Changes to an antibody Fv against a RING-type E3 ubiquitin transferase

Target sequence: MGSLSLGPKFLNKVEEVFLCICCQEVVFQPITTECQHNVCRECLQRSFRAEVYTCPACRHDLGKNYSMSVNKPLQDILTQLFPGYSNGR

Starting heavy (HC) and light (LC) chains, each numbered sequentially: VH: EVQLQESGPGLVKPGGSLSLSCAASGFTFSNYGMSWVRQTPERGLEWVAYINADGSYTYAPSTVKGRFTVSRDNAKNTLYLQMNSLTSEDTAVYYCAASPARSATYIEYWGQGTLVTVSS VL: DIQMTQSPASLSASVGDRVTITCRASENVYKVFAWYQQKPGKSPKLLVYNARYLHEGVPSRFSGSGSGTDFSLTISSLQPEDFATYYCQHSFPGPITFGSGTKLEIK

Predicted complex (target, then binder):
Amino acid sequence: MGSLSLGPKFLNKVEEVFLCICCQEVVFQPITTECQHNVCRECLQRSFRAEVYTCPACRHDLGKNYSMSVNKPLQDILTQLFPGYSNGR
Amino acid sequence: EVQLQESGPGLVKPGGSLSLSCAASGFTFSNYGMSWVRQTPERGLEWVAYINADGSYTYAPSTVKGRFTVSRDNAKNTLYLQMNSLTSEDTAVYYCAASPARSATYIEYWGQGTLVTVSS
Amino acid sequence: DIQMTQSPASLSASVGDRVTITCRASENVYKVFAWYQQKPGKSPKLLVYNARYLHEGVPSRFSGSGSGTDFSLTISSLQPEDFATYYCQHSFPGPITFGSGTKLEIK
Repeated sequence: MGSLSLGPKFLNKVEEVFLCICCQEVVFQPITTECQHNVCRECLQRSFRAEVYTCPACRHDLGKNYSMSVNKPLQDILTQLFPGYSNGR
Repeated sequence: EVQLQESGPGLVKPGGSLSLSCAASGFTFSNYGMSWVRQTPERGLEWVAYINADGSYTYAPSTVKGRFTVSRDNAKNTLYLQMNSLTSEDTAVYYCAASPARSATYIEYWGQGTLVTVSS
Repeated sequence: DIQMTQSPASLSASVGDRVTITCRASENVYKVFAWYQQKPGKSPKLLVYNARYLHEGVPSRFSGSGSGTDFSLTISSLQPEDFATYYCQHSFPGPITFGSGTKLEIK
């Protein structure tokens, strides 16, 4: 099964809910923050390299040593809903 | 209707202190991160204080860090700014500002502004 | 710190003109970018957020574009009420940072 075949209104809604606030693309390798926001691992890493240790969405303090564990179940679902969306990422 | 109303203007001598407040209405205050932004003709707009919706994070730039303290009372829908050790470079119009908690990357609502003058 | 260059600093134009104001960031700010309008004696008002989305109530003659380092605000047909100062803003990574402004004046 290559992808879920769902109506365009549903897929548009899912895309909106899972946009990364930083890059405005569907999150890739999502980090689900303790404040319950999904951001791309690369985007959060970019923030941490600049020594900004807050959630990009709401500025909740995450701390310098925050674990960047990818939410693999979410990544798997998004890959099925949007086949190829992560190409080149 | 969204309203952000800053406390009235202030005149302070260098080295002095001033407290600002901002009364918010027309939106769910606890769903918004709150900012203070100041403006002068010479320097333009400067973000000088931020407190997120749940109060877990505050920010102040190095120009005011240690001198400016932001706080909020979500039960009273009020944002506060304590300004200490003021200099003439702190003279500006100060705006209360609100950002959605989930999108604290831009300012959605601005107050009317209040003038703070630091002068001998 | 990420530097922003907003240009032009001032612009004279006539009603009906198409105008474009630009901002350039010294580093990639992705699409975490906004535009504000400020009229004399008034507070700023949000026009565009996330680089291209119009805030509620903003006329469709306004549009924002760009990502990364280069951003623009375009007014497709200038109206009398559009004469104001316009500010760009980024906030990723790090603090909300404003451009120096573009004053749009009537010719």

All structures and outcomes here are computed predictions, unverified by experiment.

1. The first candidate put valine in place of LC Phe92 and glutamate in place of LC Ile96. The phenylalanine had rested against target Cys22, Cys43, Arg46, Ser47 and Pro56, while the isoleucine grazed Arg59. It ranked far worse than the starting design, and no reliable complex emerged. Losing the broad ring or placing a charge in a sheltered spot could each have been responsible.

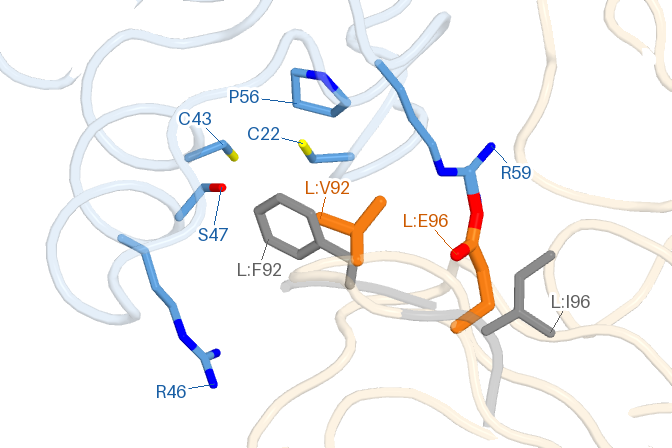
Valine in place of LC Phe92 and glutamate in place of LC Ile96, with target Cys22, Arg46 and Arg59 (old side chains gray, new orange, target blue). Throughout, dashed lines are the polar contacts of just the one model drawn; the text goes by what most predictions agree on, which may be fewer bonds.

2. Leucine went in place of HC Ala104 and isoleucine in place of LC Gly94. Both original backbones had hydrogen-bonded to target Arg59, and the alanine also bonded to Ala57's backbone and touched Cys58. The pair was predicted to impair binding severely. The binding geometry became uncertain, perhaps because such close backbone approaches left little room for larger side chains.

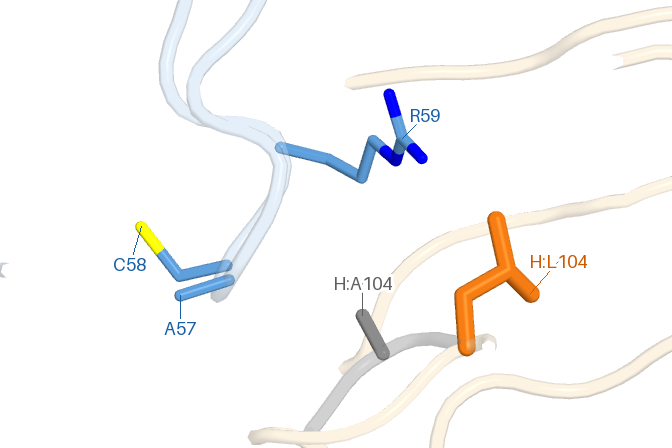
Leucine in place of HC Ala104, with target Ala57, Cys58 and Arg59.

3. Next came lysine in place of HC Arg102, which had leaned on target His37, and valine in place of LC Pro93, which had met target Arg46, Ser47 and Ala50. This candidate ranked far worse. Without a dependable modelled complex, contacts could not explain why, though removing proline may have loosened its loop.

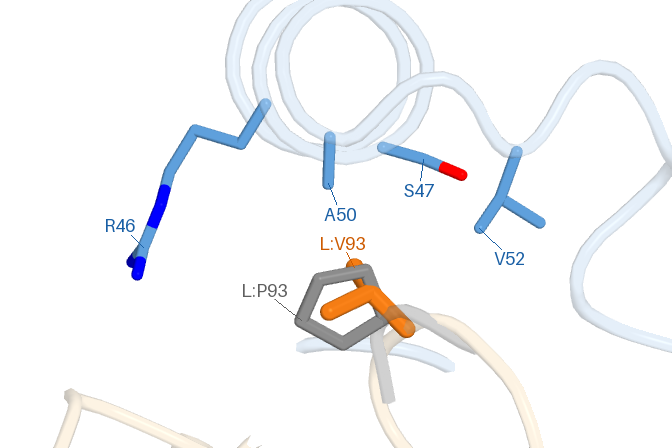
Valine in place of LC Pro93, with target Arg46, Ser47, Ala50 and Val52.

4. This candidate had isoleucine in place of LC Lys31 and tyrosine in place of LC Phe92. The lysine had touched target Gln24 and shared a backbone hydrogen bond with Cys22; the phenylalanine had spanned the patch from target Cys22 to Pro56. It ranked worse. The tyrosine bonded to target Cys43's backbone but left Ser47 and Pro56. The bond to Cys22 and LC Glu27's salt bridge with target Arg46 also vanished, probably outweighing the gain.

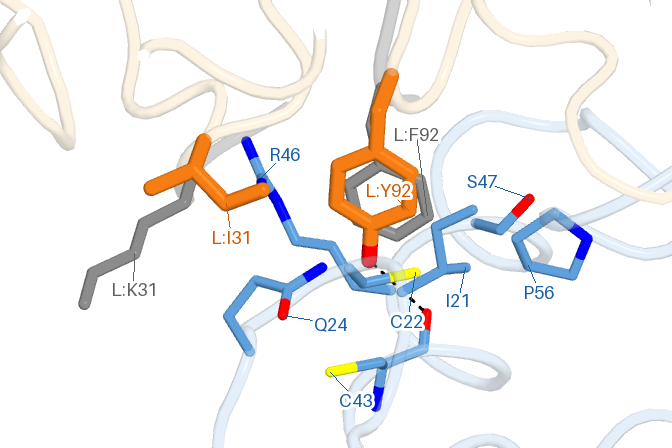
Tyrosine in place of LC Phe92 and isoleucine in place of LC Lys31, with target Cys22, Gln24, Cys43 and Arg46.

5. Glutamate was tried in place of HC Ala101, which had brushed target Ala57 and Cys58, with aspartate in place of LC Asn28, which had brushed target Arg46. Together they were predicted to improve binding and became the working design. The aspartate's backbone hydrogen-bonded to Arg46, LC Lys31 gained a salt bridge with target Glu25, and the new glutamate made only faint contacts. Negative charge plausibly suited this arginine-bearing surface, though neither change was tested alone.

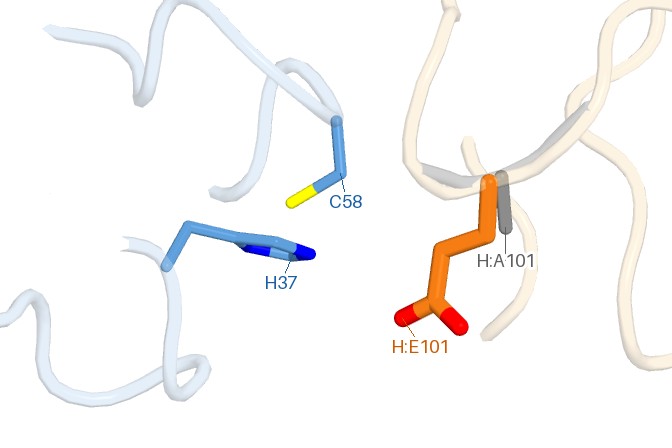
Glutamate in place of HC Ala101, with target His37 and Cys58.

6. Tryptophan in place of LC Asp28 came with phenylalanine in place of LC Tyr30. The aspartate had made that backbone bond to target Arg46, and the tyrosine had covered target Cys22, Cys23, Cys43 and Arg46. The candidate ranked far below the working design. The tryptophan lay against Arg46 without the bond, the phenylalanine lost Cys23, and the salt bridges from LC Glu27 and LC Lys31 disappeared. The bulky indole may have displaced the loop.

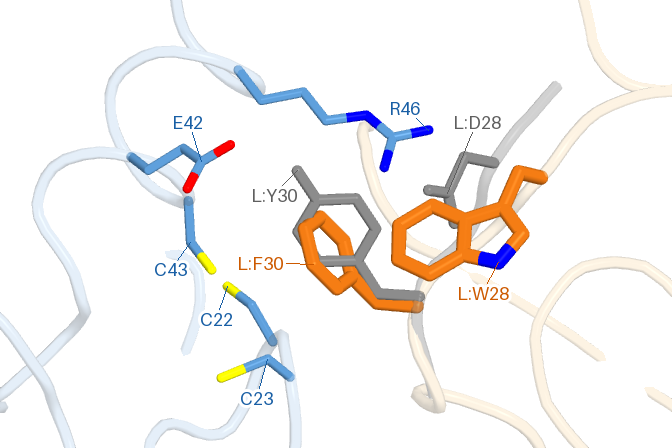
Phenylalanine in place of LC Tyr30 and tryptophan in place of LC Asp28, with target Cys22, Cys23, Cys43 and Arg46.

7. Tryptophan in place of LC Asp28, the backbone partner of target Arg46, was now paired with glutamate in place of HC Ser103, whose backbone had bonded to target Ala57. The result ranked worse. The glutamate kept its backbone bond and reached target Ile21, but the tryptophan hardly met Arg46. That lost interaction was the likelier cost.

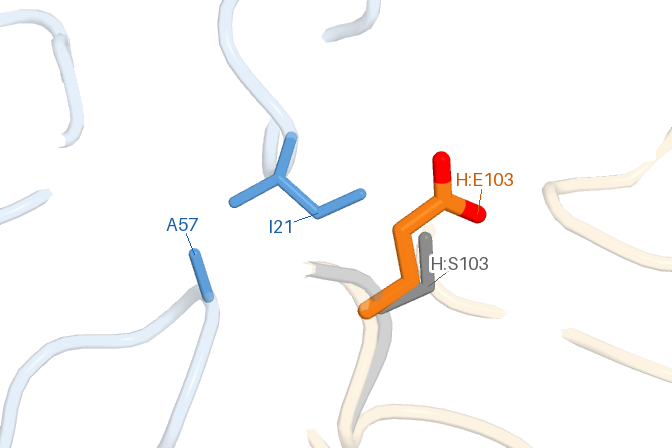
Glutamate in place of HC Ser103, with target Ile21 and Ala57.

8. Asparagine went in place of HC Thr105, which had skimmed target Ile21, Pro56 and Arg59, and alanine in place of LC Pro93, which had sat against target Arg46, Ser47 and Ala50. These changes were predicted to impair binding. The asparagine hydrogen-bonded to Arg59 and Pro56's backbone, but the alanine held only Ser47. HC Trp47, HC Tyr50 and HC Tyr57 also lost contacts around target Arg59, so the new bonds apparently came at the expense of the surrounding fit.

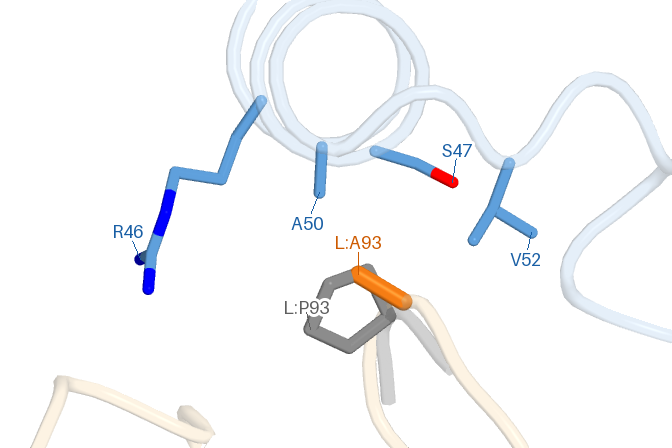
Alanine in place of LC Pro93, with target Arg46, Ser47, Ala50 and Val52.

9. The changes here were methionine in place of LC Val32, which had touched target Cys22, and arginine in place of LC Pro95, which had grazed target Arg59. The candidate ranked better and became the working design. The methionine stayed on Cys22, while the arginine made only glancing contacts. HC Thr105 settled against target Ile21, LC Pro93 reached target Val52, and LC Tyr30 hydrogen-bonded to target Arg46, although LC Phe92 left target Cys22 and Pro56. The benefit may have come from the loops reseating.

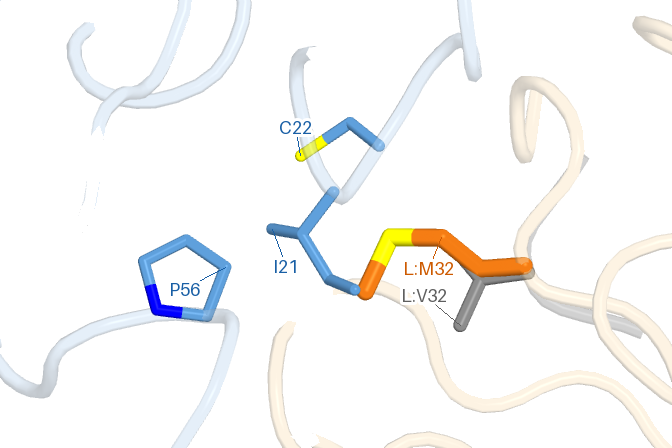
Methionine in place of LC Val32, with target Ile21, Cys22 and Pro56.

10. Lysine in place of HC Tyr50 accompanied arginine in place of LC Lys31. The tyrosine had pressed on target Arg59, and Lys31 had bonded to target Cys22's backbone while touching Cys23 and Gln24. A large impairment of binding was predicted. The arginine added a hydrogen bond to Cys23's backbone and a salt bridge with target Glu25. However, the new lysine scarcely reached Arg59, and HC Ala104 lost packing there. Trading a ring for a positive charge beside an arginine was the likelier problem.

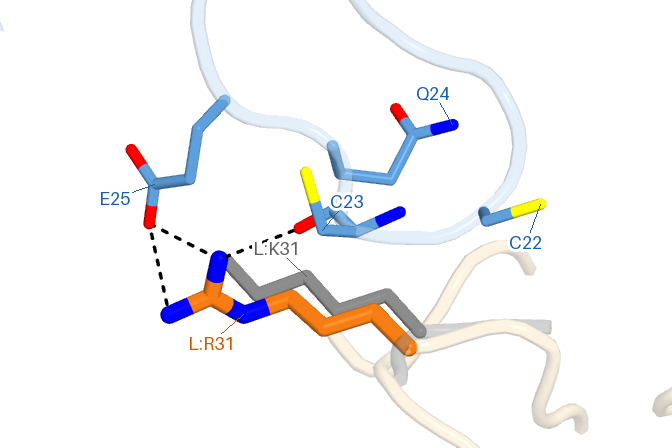
Arginine in place of LC Lys31, with target Cys22, Cys23, Gln24 and Glu25.

11. Leucine was put in place of HC Tyr57, which had lain on target Thr54 and Arg59, and methionine in place of LC Lys31, the neighbor of target Cys22, Cys23 and Gln24. This ranked far worse. The methionine preserved the lysine's contacts, and the leucine exchanged Thr54 for target Asp61. Such modest shifts did not explain the drop, though losing the ring or the charge may have mattered.

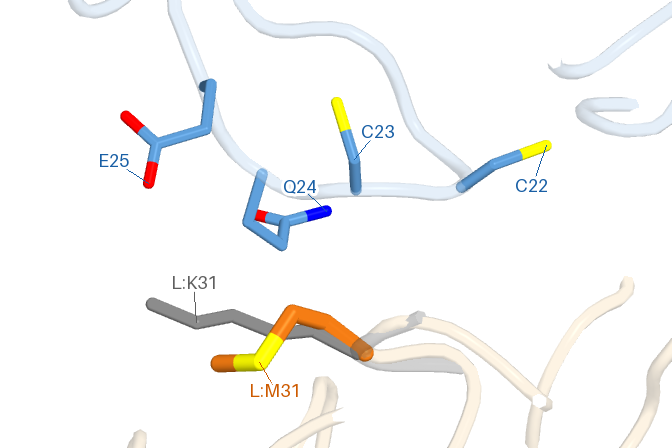
Methionine in place of LC Lys31, with target Cys22, Cys23, Gln24 and Glu25.

12. Glutamate in place of HC Ser103 was combined with phenylalanine in place of LC Tyr30. The serine by then only brushed target Ile21 and Ala57; the tyrosine covered target Cys22, Cys23 and Cys43 and hydrogen-bonded to Arg46. The combination was predicted to improve binding, and both changes joined the working design. The glutamate lay against Ile21, the phenylalanine kept the packing without the bond, and LC Asp28 gained a salt bridge with Arg46. Both changes had earlier fared poorly alongside LC Trp28, pointing to the tryptophan as the liability, although the background had also changed.

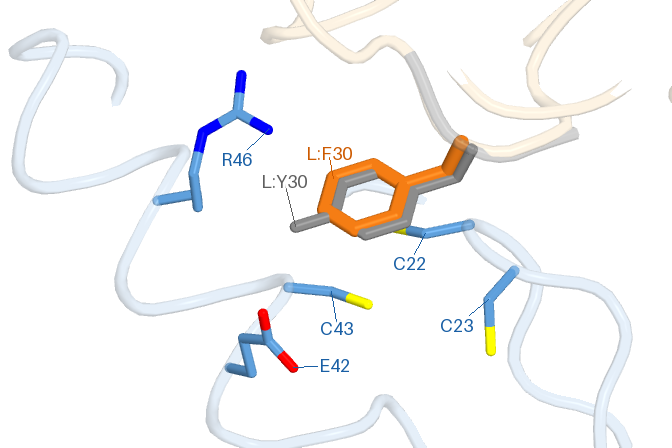
Phenylalanine in place of LC Tyr30, with target Cys22, Cys23, Cys43 and Arg46.

13. This candidate carried tryptophan in place of LC Asp28, now salt-bridged to target Arg46, and valine in place of LC Pro93, now against target Ser47 and Val52. It ranked far worse and gave no trustworthy complex. Removing the charge pair and the proline's rigidity may have unsettled adjacent footholds.

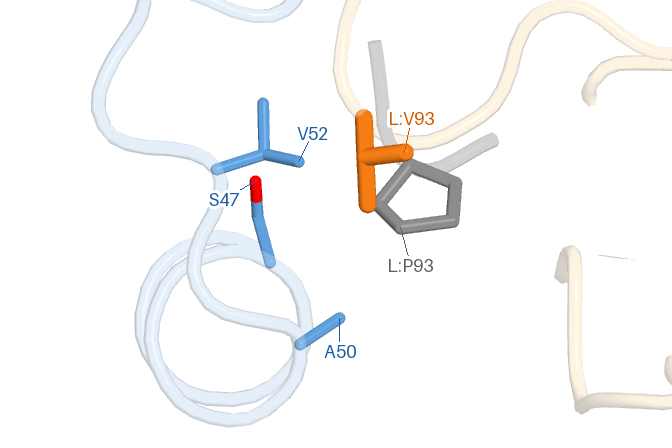
Valine in place of LC Pro93, with target Ser47, Ala50 and Val52.

14. Lysine in place of HC Arg102 and valine in place of LC Pro93 were tried on the newer background. The arginine had hydrogen-bonded to target His37 and Gln36's backbone, and the proline had touched target Ser47 and Val52. Predicted binding was greatly impaired. The lysine made neither bond, probably lacking arginine's branched hydrogen-bonding group. The valine kept only Val52, and neighboring LC Gly94 lost its bond to target Arg59.

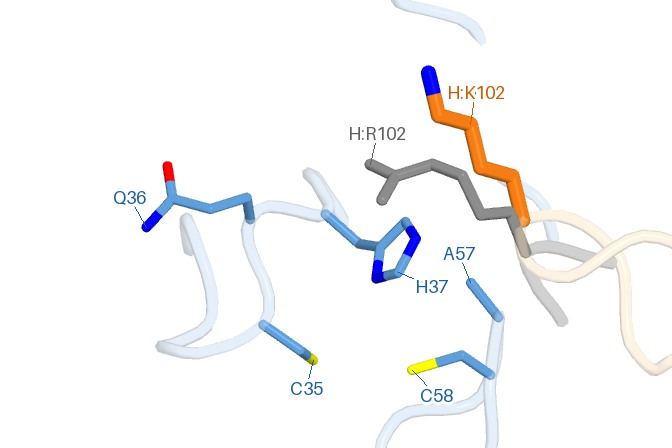
Lysine in place of HC Arg102, with target Gln36, His37 and Ala57.

15. Threonine went in place of LC Asp28, which had held target Arg46 by a backbone bond and a salt bridge, and aspartate in place of LC Ser91, which had grazed target Arg59. The candidate ranked worse. The new aspartate formed a salt bridge with Arg59, but the threonine only skimmed Arg46. The new charge pair seemingly failed to compensate for the old one.

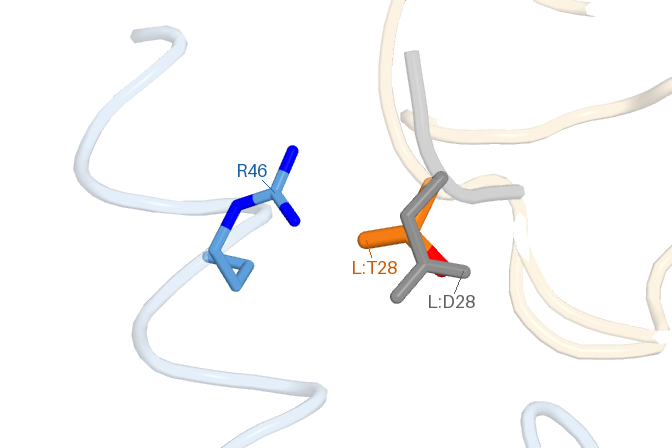
Threonine in place of LC Asp28, with target Arg46.

The best design was candidate 12, which ranked far better than the start and had a confidently predicted interface. It carried HC Glu101 and Glu103, and LC Asp28, Phe30, Met32 and Arg95.

Final sequences: VH: EVQLQESGPGLVKPGGSLSLSCAASGFTFSNYGMSWVRQTPERGLEWVAYINADGSYTYAPSTVKGRFTVSRDNAKNTLYLQMNSLTSEDTAVYYCAASPEREATYIEYWGQGTLVTVSS VL: DIQMTQSPASLSASVGDRVTITCRASEDVFKMFAWYQQKPGKSPKLLVYNARYLHEGVPSRFSGSGSGTDFSLTISSLQPEDFATYYCQHSFPGRITFGSGTKLEIK

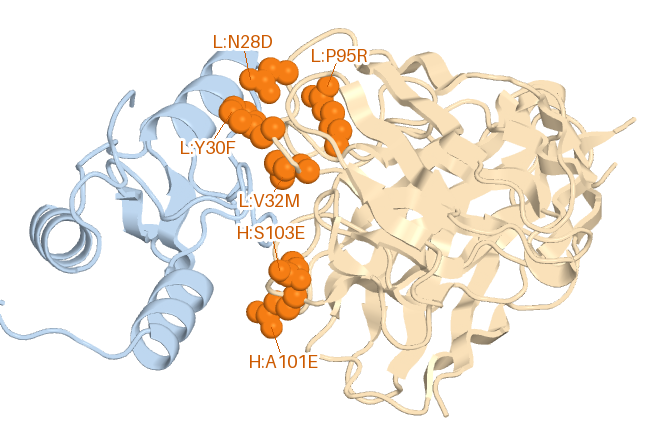
The final complex, with the target pale blue, the binder pale orange and the changed side chains as orange spheres.

Changes always came in pairs, so preferences at single positions are inferences. Around target Arg46 and the nearby cysteines, the predictions favor aspartate at LC 28, phenylalanine at LC 30 and LC 92, and methionine at LC 32. They also favor keeping LC Lys31 beside target Gln24 and LC Pro93 against target Ser47 and Val52.

At target Arg59, they favor the aromatic cluster of HC Trp47, Tyr50 and Tyr57, with small residues at HC 104 and LC 94 making backbone hydrogen bonds. HC Arg102 suits target Gln36 and His37, and HC Glu103 fits against target Ile21.

The predictions argue against tryptophan at LC 28, replacing LC Pro93, enlarging the two small residues, or putting positive charge at HC 50. They also disfavor gaining a hydrogen bond or salt bridge at the cost of the existing fit around either target arginine.